The surface this binder covers is a mostly helical face of the target, with a nonpolar patch of small and aromatic side chains bordered by arginines and lysines. The target is a MerR family transcriptional regulator from Actinomycetes, one of a family of DNA-binding proteins that switch genes on or off. The binder is a 76-residue minibinder. Every structure and every ranking below is a model's prediction of the interface; nothing was measured at the bench.

Target sequence: MNEGSLDIAEVARRSGLAPSALRFYEKKELITSAGRNGLRRTYRPDVLERLELITCARGAGFSIAEISRFLVARPGDPDLRVRMAARARALDEQIGRLSRLRDSLRHAAVCDHEPIVECPDFKQAIGNEPAGREDGHRGPVHTAGADVMARPNGSRSNPVNLGGQS

Starting binder sequence: MEEEIKRLFLRALRGYYEAAKEWDPGLTDEEFLRIVNEEWPYYRYDVPEEFGEVPYSDEELRRIFEEAVEEFLRSR

The predicted pose of the binder on its target:
Amino acid sequence: MNEGSLDIAEVARRSGLAPSALRFYEKKELITSAGRNGLRRTYRPDVLERLELITCARGAGFSIAEISRFLVARPGDPDLRVRMAARARALDEQIGRLSRLRDSLRHAAVCDHEPIVECPDFKQAIGNEPAGREDGHRGPVHTAGADVMARPNGSRSNPVNLGGQS
Amino acid sequence: MEEEIKRLFLRALRGYYEAAKEWDPGLTDEEFLRIVNEEWPYYRYDVPEEFGEVPYSDEELRRIFEEAVEEFLRSR
Repeated sequence: MNEGSLDIAEVARRSGLAPSALRFYEKKELITSAGRNGLRRTYRPDVLERLELITCARGAGFSIAEISRFLVARPGDPDLRVRMAARARALDEQIGRLSRLRDSLRHAAVCDHEPIVECPDFKQAIGNEPAGREDGHRGPVHTAGADVMARPNGSRSNPVNLGGQS
Repeated sequence: MEEEIKRLFLRALRGYYEAAKEWDPGLTDEEFLRIVNEEWPYYRYDVPEEFGEVPYSDEELRRIFEEAVEEFLRSR
């Protein structure tokens, strides 16, 4: 293997993606092989940077199909701007909900109410707000084991921590 | 050793399936099966890459692969 290319096994190790997933990504033109050595695909080293971008975008909630469109979009693309703004607003709403919960938990940790579930601040954090029931998040109804926040199907994956964790 | 090979196949099937479903949530089992069968040579190649030489014929490895596919579809 020459110094200017990485084989699929090395890319898989450094990205955290299975070789089968990398083959799928190439099939959908998310990445491009530099060549082949028999059955073994080879890639230019900058494929790792591309995979990091893809992983980051998946962590932000974009599907692989959306990402394939964004990889060729130019700055100022109206569709890209709309989708990015919408995702950012969804994240702002989630951050708001989590911040209120965090603050209520901090209060509960020092609160003297007995039982703690009778604390007014605790009740407000879990009872008065439609956390996970109804908001602009209603697409499919939400659950992930008592999850109080709705999650769209298929869009939330933990970021593969840049695939290439050392 | 047969179980270790099956687990390798299951991991590979899961990696492909998850990426393909993210691309097309409407992916059918029929289309998935067609694709994994076309890609059998790559799954076969994964075996010596992970384990080196193994005491199984191509036919035996194909059987193990087919069992893994069936198990994956039941358990996903």

On the target, F24 sat at the center of the modelled site, with A21, Y25, I64, A65 and S68 nearby and R23, K27, K28, R40 and R58 supplying positive charge. The binder met it with two helices. On helix 1, A12 and Y16 made backbone hydrogen bonds to target S20, A19 and A20 packed on F24, and W23 lay across F24, K28, I64, A65 and S68. E22 formed a salt bridge with R58. On helix 2, E39 paired with R23 and E49 with R40, Y42 packed on R23 and L39, and Y45 hydrogen-bonded to R40.

Each mutant was compared with the reference, meaning the best design so far. Try to predict each result before reading the second paragraph of each section.

## Mutant 1: A12S/A19V

Both substitutions were on binder helix 1. A12 made a backbone hydrogen bond to target S20, and A19 packed on target F24.

The mutant ranked better and became the reference. S12 kept the backbone bond, while V19 now reached A21, Y25 and I64 as well as F24. The larger nonpolar side chain probably covered more of the patch, though the two substitutions were not tested apart. One blemish appeared: binder E49 now sat near target D7, a like charge.

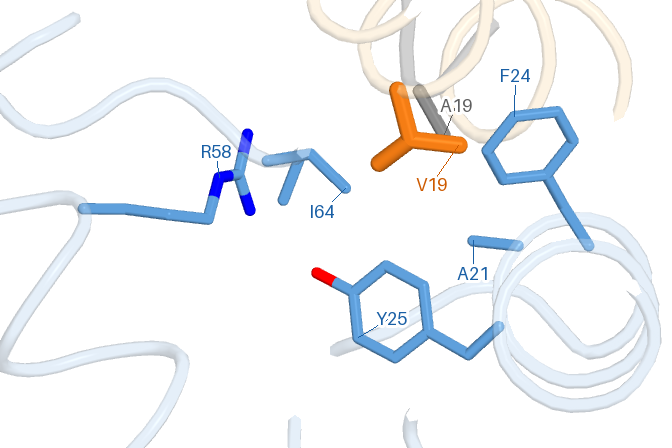
Close-up of A19V, with the old side chain in gray, the new one in orange and target residues A21, F24, Y25, R58 and I64 in blue. Only one of the repeated predictions is pictured each time, with dashes for its possible hydrogen bonds; the text goes by what most predictions agree on, which may be fewer bonds.

## Mutant 2: G15A/Y42G

G15, on helix 1, made only slight contact with target A18, S20 and A21. Y42, on helix 2, packed on target R23 and L39.

This mutant was predicted to bind better than the reference and replaced it. A15 made the same slight contacts, and G42 merely grazed R23. The contacts do not explain the gain, since one side chain's packing was lost. Alanine generally suits a helix better than glycine, which may have helped at position 15.

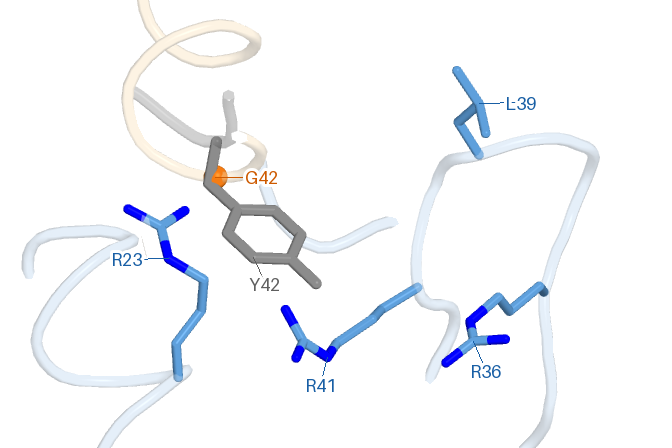
Close-up of Y42G with target residues R23, R36, L39 and R41.

## Mutant 3: V19A/E22Y/D46G/E49K

V19 packed on target A21, F24 and Y25. E22 paired with R58 and packed on I64. On helix 2, D46 formed a salt bridge with R23, while E49 packed on A9 and paired with R40.

The mutant scored far below the reference, which stayed in place. The model could not place the binder reliably, so no new contacts can be read. Losing D46's negative charge opposite R23 and putting a lysine near R40 are plausible causes, but four substitutions changed together.

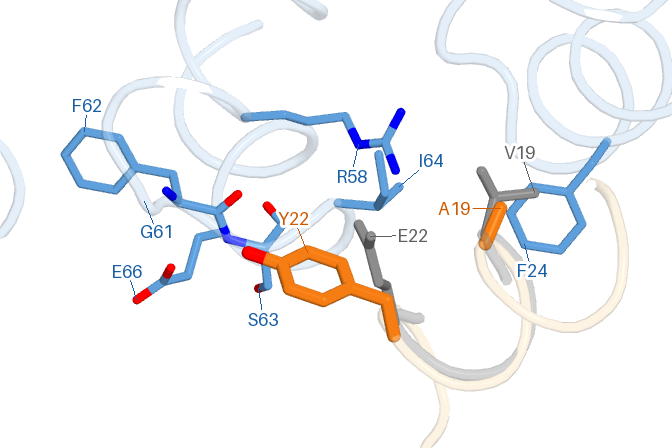
Close-up of E22Y and V19A, laid onto the earlier design's pose, with target residues F24, R58, G61, F62, S63, I64 and E66.

## Mutant 4: W23K/Y43R

W23 packed broadly on target F24, K28, I64, A65 and S68. Y43, on helix 2, packed on target S20.

The pair was predicted to destabilize the complex strongly, and the reference was unchanged. Again the predicted interface was too uncertain to interpret. Lysine would give up the broad aromatic surface and bring a positive charge near target K28, a likely penalty, although Y43R may have contributed.

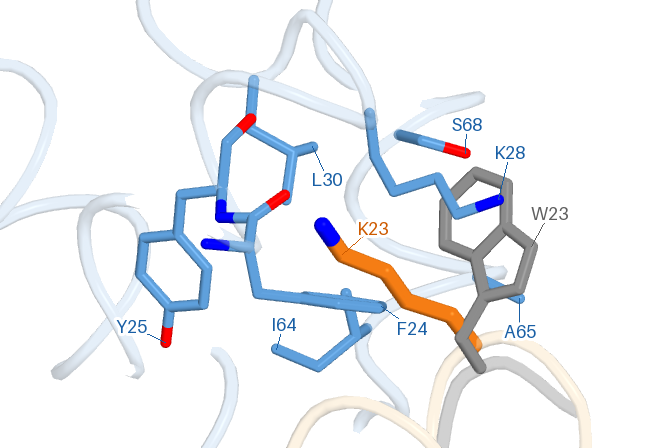
Close-up of W23K, laid onto the earlier design's pose, with target residues F24, Y25, K28, L30, I64, A65 and S68.

## Mutant 5: A20V/D46W

A20 packed on target F24 from helix 1. D46 held its salt bridge with target R23 from helix 2.

The mutant ranked far worse, so the reference carried on. No dependable placement emerged. Tryptophan carries no negative charge to pair with R23, which may explain part of the drop; the share due to A20V is unknown.

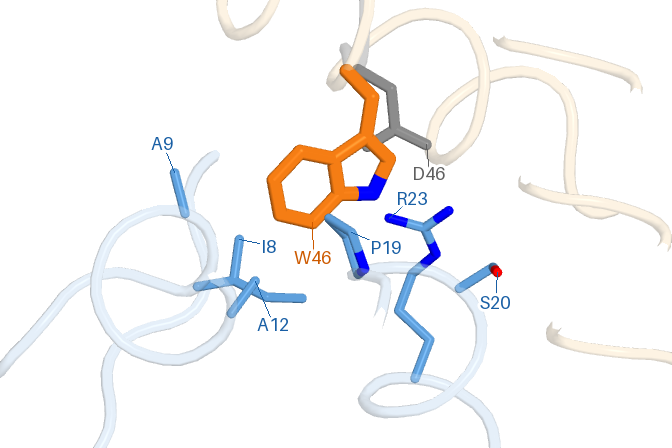
Close-up of D46W, laid onto the earlier design's pose, with target residues I8, A9, A12, P19, S20 and R23.

## Mutant 6: S12A/W23Y

S12 made its backbone hydrogen bond to target S20. W23 packed on F24, K28, I64, A65 and S68.

Compared with the reference, which was kept, this mutant ranked worse, though not drastically. A12 preserved the backbone bond. Y23 kept every contact of W23 except the one with S68, so the smaller aromatic may have covered slightly less of the target. The pair does not show which substitution mattered.

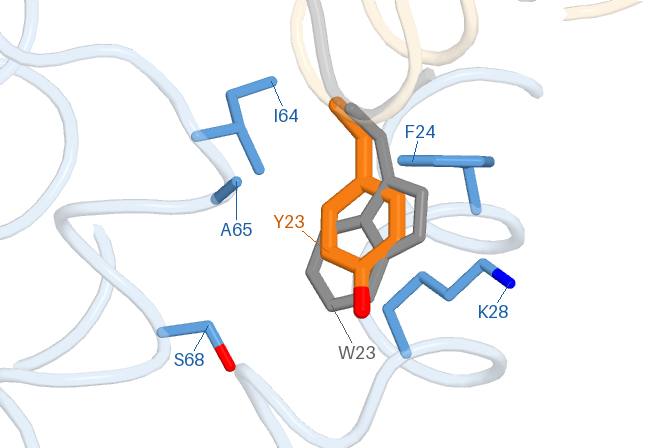
Close-up of W23Y with target residues F24, K28, I64, A65 and S68.

## Mutant 7: E39H/Y45A

Both positions lie on helix 2. E39 grazed target R23 and K27, while Y45 packed on and hydrogen-bonded to target R40.

The predicted loss was large, and the reference stood. The new interface could not be read with confidence. Histidine lacks glutamate's negative charge, a probable disadvantage beside R23 and K27, but the removal of Y45's side chain cannot be ruled out as a cause.

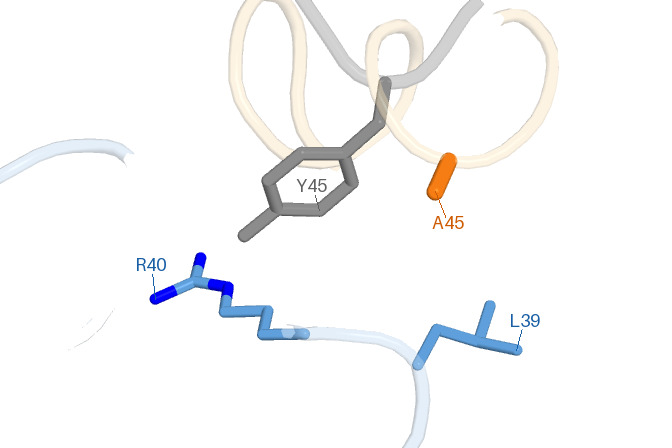
Close-up of Y45A with target residues L39 and R40.

## Mutant 8: A20T/E22F

A20 packed on target F24. E22 paired with target R58 and packed on I64.

This mutant scored far below the reference, which was retained. T20 still packed on F24, and F22 packed on R58 but no longer on I64. Nearby, V19 lost Y25, and W23 lost K28 and A65. Both new side chains were bulkier, which may have disturbed their neighbors' fit; the two effects were not separated.

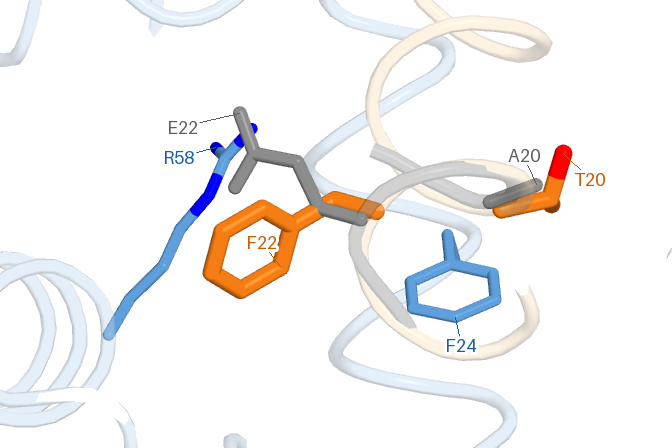
Close-up of E22F and A20T, with the old binder laid onto the new pose and target residues F24 and R58.

## Mutant 9: A20M/D46L

A20 packed on target F24, and D46 formed a salt bridge with target R23.

The mutant was predicted to bind far worse, leaving the reference as it was. The model offered no pose worth interpreting. Leucine, being uncharged, could not replace the D46 salt bridge, a likely part of the problem. A20M changed at the same time and may share the blame.

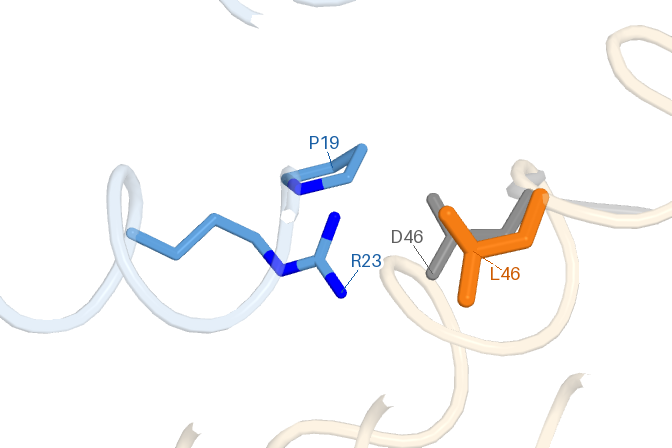
Close-up of D46L, laid onto the earlier design's pose, with target residues P19 and R23.

## Mutant 10: A15F/Y16V/W23V/Y45S

A15 slightly touched target A18, S20 and A21, and Y16 packed on S20 and F24. W23 covered F24, K28, I64, A65 and S68, while Y45 packed on and hydrogen-bonded to R40.

A large predicted destabilization followed, and the reference remained. The contacts could not be assigned reliably. Three aromatic side chains were cut down at once, so lost packing is a reasonable inference, but no single substitution can be blamed.

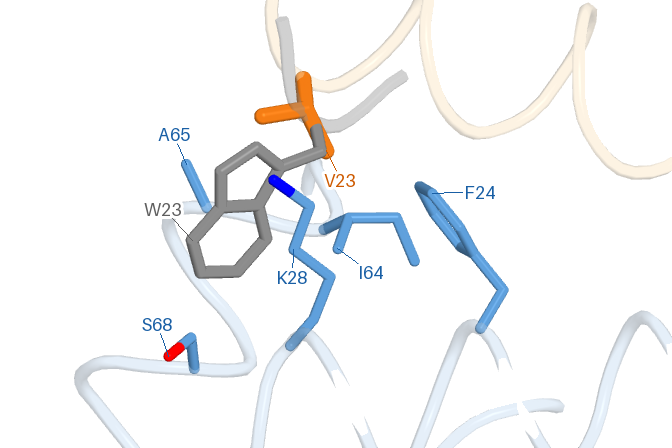
Close-up of W23V with target residues F24, K28, I64, A65 and S68.

## Mutant 11: W23A/I35E

W23 packed on its usual five target residues: F24, K28, I64, A65 and S68. I35, on helix 2, only grazed target K27.

The mutant ranked about level with the reference, which was kept. A23 retained only F24 and I64, E22 stopped packing on I64, and Y45 lost its hydrogen bond to R40. E35 still grazed K27; its negative charge may have offset some of the loss, but the contacts do not settle why the ranking held.

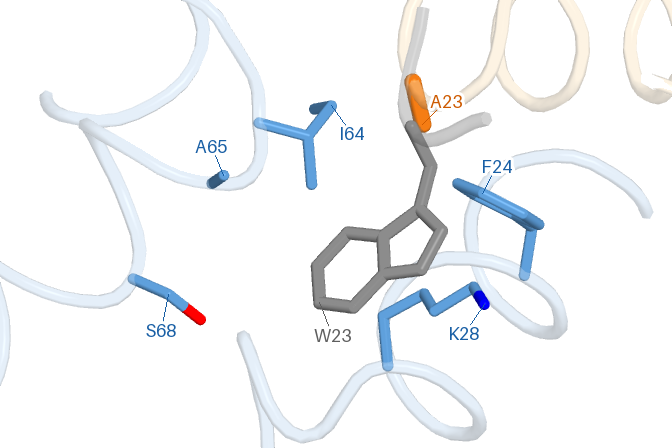
Close-up of W23A with target residues F24, K28, I64, A65 and S68.

## Mutant 12: S12A/W23E

S12 made a backbone hydrogen bond to target S20, and W23 packed on F24, K28, I64, A65 and S68.

Here the mutant ranked far worse, and the reference was unchanged. No trustworthy interface was predicted. A charged glutamate is probably a poor match for the nonpolar surface around F24, I64 and A65. S12A had kept its backbone bond in Mutant 6, which makes W23E the likelier culprit without proving it.

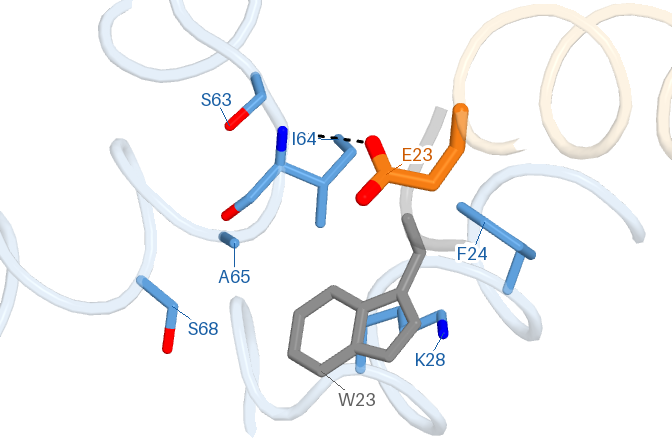
Close-up of W23E with target residues F24, K28, S63, I64, A65 and S68.

## Mutant 13: E22N/Y43F/E49L/E53P

E22 paired with target R58 and packed on I64. Y43 packed on S20, and E49 packed on A9 and paired with R40. E53, in a binder loop, had no steady target contact.

This mutant was predicted to stabilize the complex relative to the reference and took its place. N22 packed on S63 and I64, and its side chain hydrogen-bonded to I64's backbone. L49 packed on I8 and P19, F43 grazed S20 and R23, and P53 touched nothing steadily. Nonpolar L49 probably suited I8 and P19, but the gain belongs to the group of four.

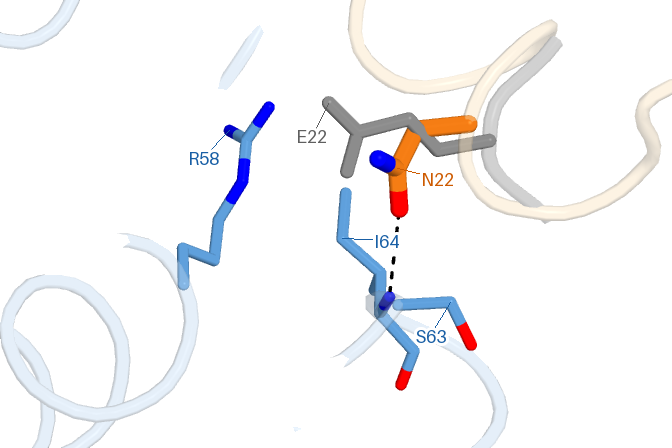
Close-up of E22N with target residues R58, S63 and I64.

## Mutant 14: W23Y/L33A

W23 packed on target F24, K28, I64, A65 and S68. L33, on helix 2, had no steady target contact.

The ranking barely moved, and the reference was kept. Y23 again lost only S68, N22 stopped packing on S63, and A33 remained without contact. Tyrosine, still aromatic, probably preserved most of the useful packing.

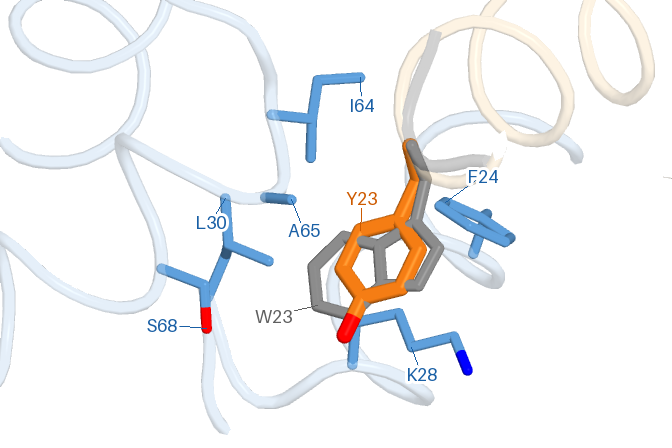
Close-up of W23Y with target residues F24, K28, L30, I64, A65 and S68.

## Mutant 15: S12K/E18R/F43V/D46N

S12 made its backbone bond to target S20, and E18 had no steady contact. F43 grazed S20 and R23, while D46 paired with R23.

The mutant scored far below the reference, which held. Its interface could not be modelled confidently. Asparagine is polar but uncharged, so losing the charge pairing with R23 is a plausible cause, alongside three other untested contributions.

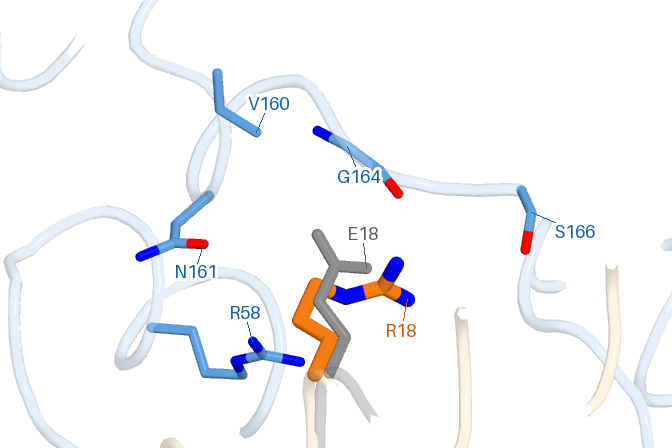
Close-up of E18R, laid onto the earlier design's pose, with target residues R58, V160, N161, G164 and S166.

## Mutant 16: V19L/I35V

V19 packed on target A21, F24, Y25 and I64. I35 grazed target K27.

The two designs ranked about equally, so the reference stayed. L19 packed on the same four residues, and V35 still grazed K27. Both substitutions exchanged one nonpolar side chain for another of similar size, which probably explains the small effect.

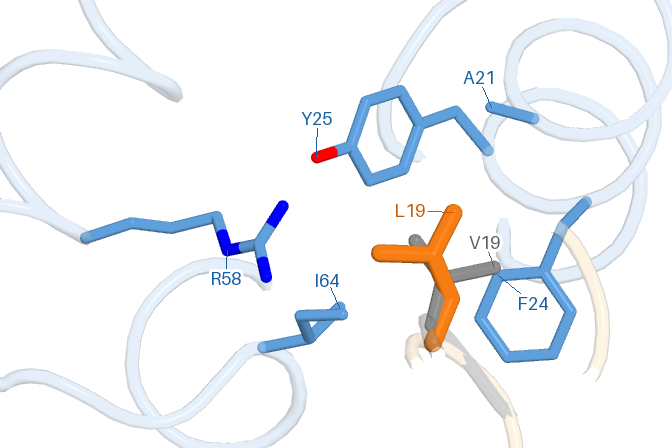
Close-up of V19L with target residues A21, F24, Y25, R58 and I64.

## Mutant 17: I35Y/Y45A

I35 grazed target K27, while Y45 packed on target L39 and R40.

No clear change in predicted binding resulted, and the reference was retained. Y35 now packed on K27, but A45 had no steady contact. Elsewhere, binder E38 paired with K27 and L49 packed on R40. These gains may have balanced the loss of Y45's aromatic side chain.

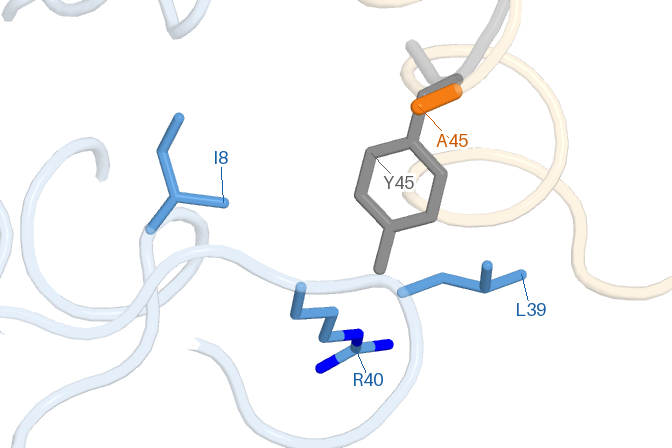
Close-up of Y45A with target residues I8, L39 and R40.

## Mutant 18: F43Y/L49E

F43 grazed target S20 and R23. L49 packed on target I8 and P19.

The mutant scored neither clearly above nor below the reference, which was not replaced. Y43 packed on S20, while E49 only grazed A9 and R40. G42 lost a backbone hydrogen bond to R23. Charge near R40 may partly compensate for lost nonpolar packing, but the pair leaves this open.

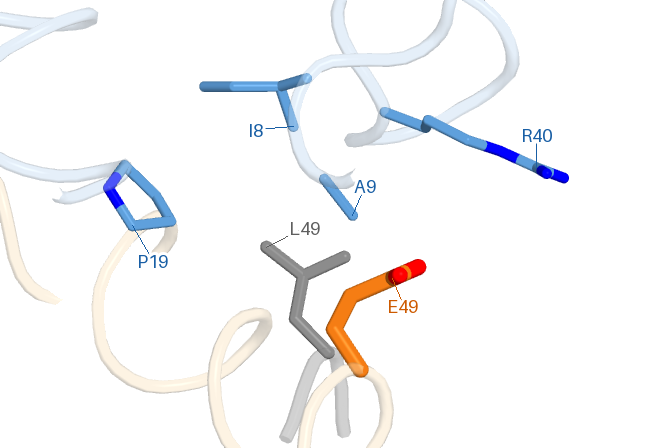
Close-up of L49E with target residues I8, A9, P19 and R40.

## The best design

The overall best was Mutant 13, which also carried the substitutions from Mutants 1 and 2. It ranked far better than the start, with a confidently predicted interface.

Final binder sequence: MEEEIKRLFLRSLRAYYEVAKNWDPGLTDEEFLRIVNEEWPGFRYDVPLEFGPVPYSDEELRRIFEEAVEEFLRSR

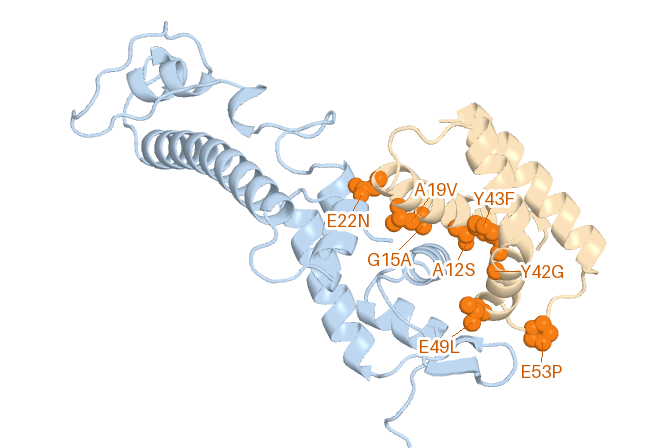
The whole final complex, with the target in pale blue, the binder in pale orange and the side chains that differ from the start as orange spheres.

## What this target wants from a binder

The predictions favor a nonpolar helix 1 against target F24 and its neighbors. At position 19, valine or leucine served about equally well. Position 20 is best left as alanine: valine, threonine and methionine all appeared in much weaker mutants, though always with another substitution. At position 23, tryptophan gave the broadest packing. Tyrosine and alanine were tolerated in some pairs, while lysine, glutamate and valine appeared only in large losses.

Position 12 can be serine or alanine, since its bond to target S20 comes from the backbone. At position 22, asparagine arrived with a gain, whereas tyrosine and phenylalanine came with large losses.

On helix 2, the predictions favor keeping D46 opposite target R23. Glycine, tryptophan, leucine and asparagine there all accompanied large losses, but never alone. E39 also merits keeping, near R23 and K27, with the same caution. Position 49 accepted leucine or glutamate; lysine, near R40, is best avoided. Y45 looks useful but replaceable, since alanine held level when paired with I35Y.

The broad lesson is to match nonpolar side chains to the F24 patch and negative charge to the arginine and lysine border, and to test combined substitutions separately before crediting any one of them.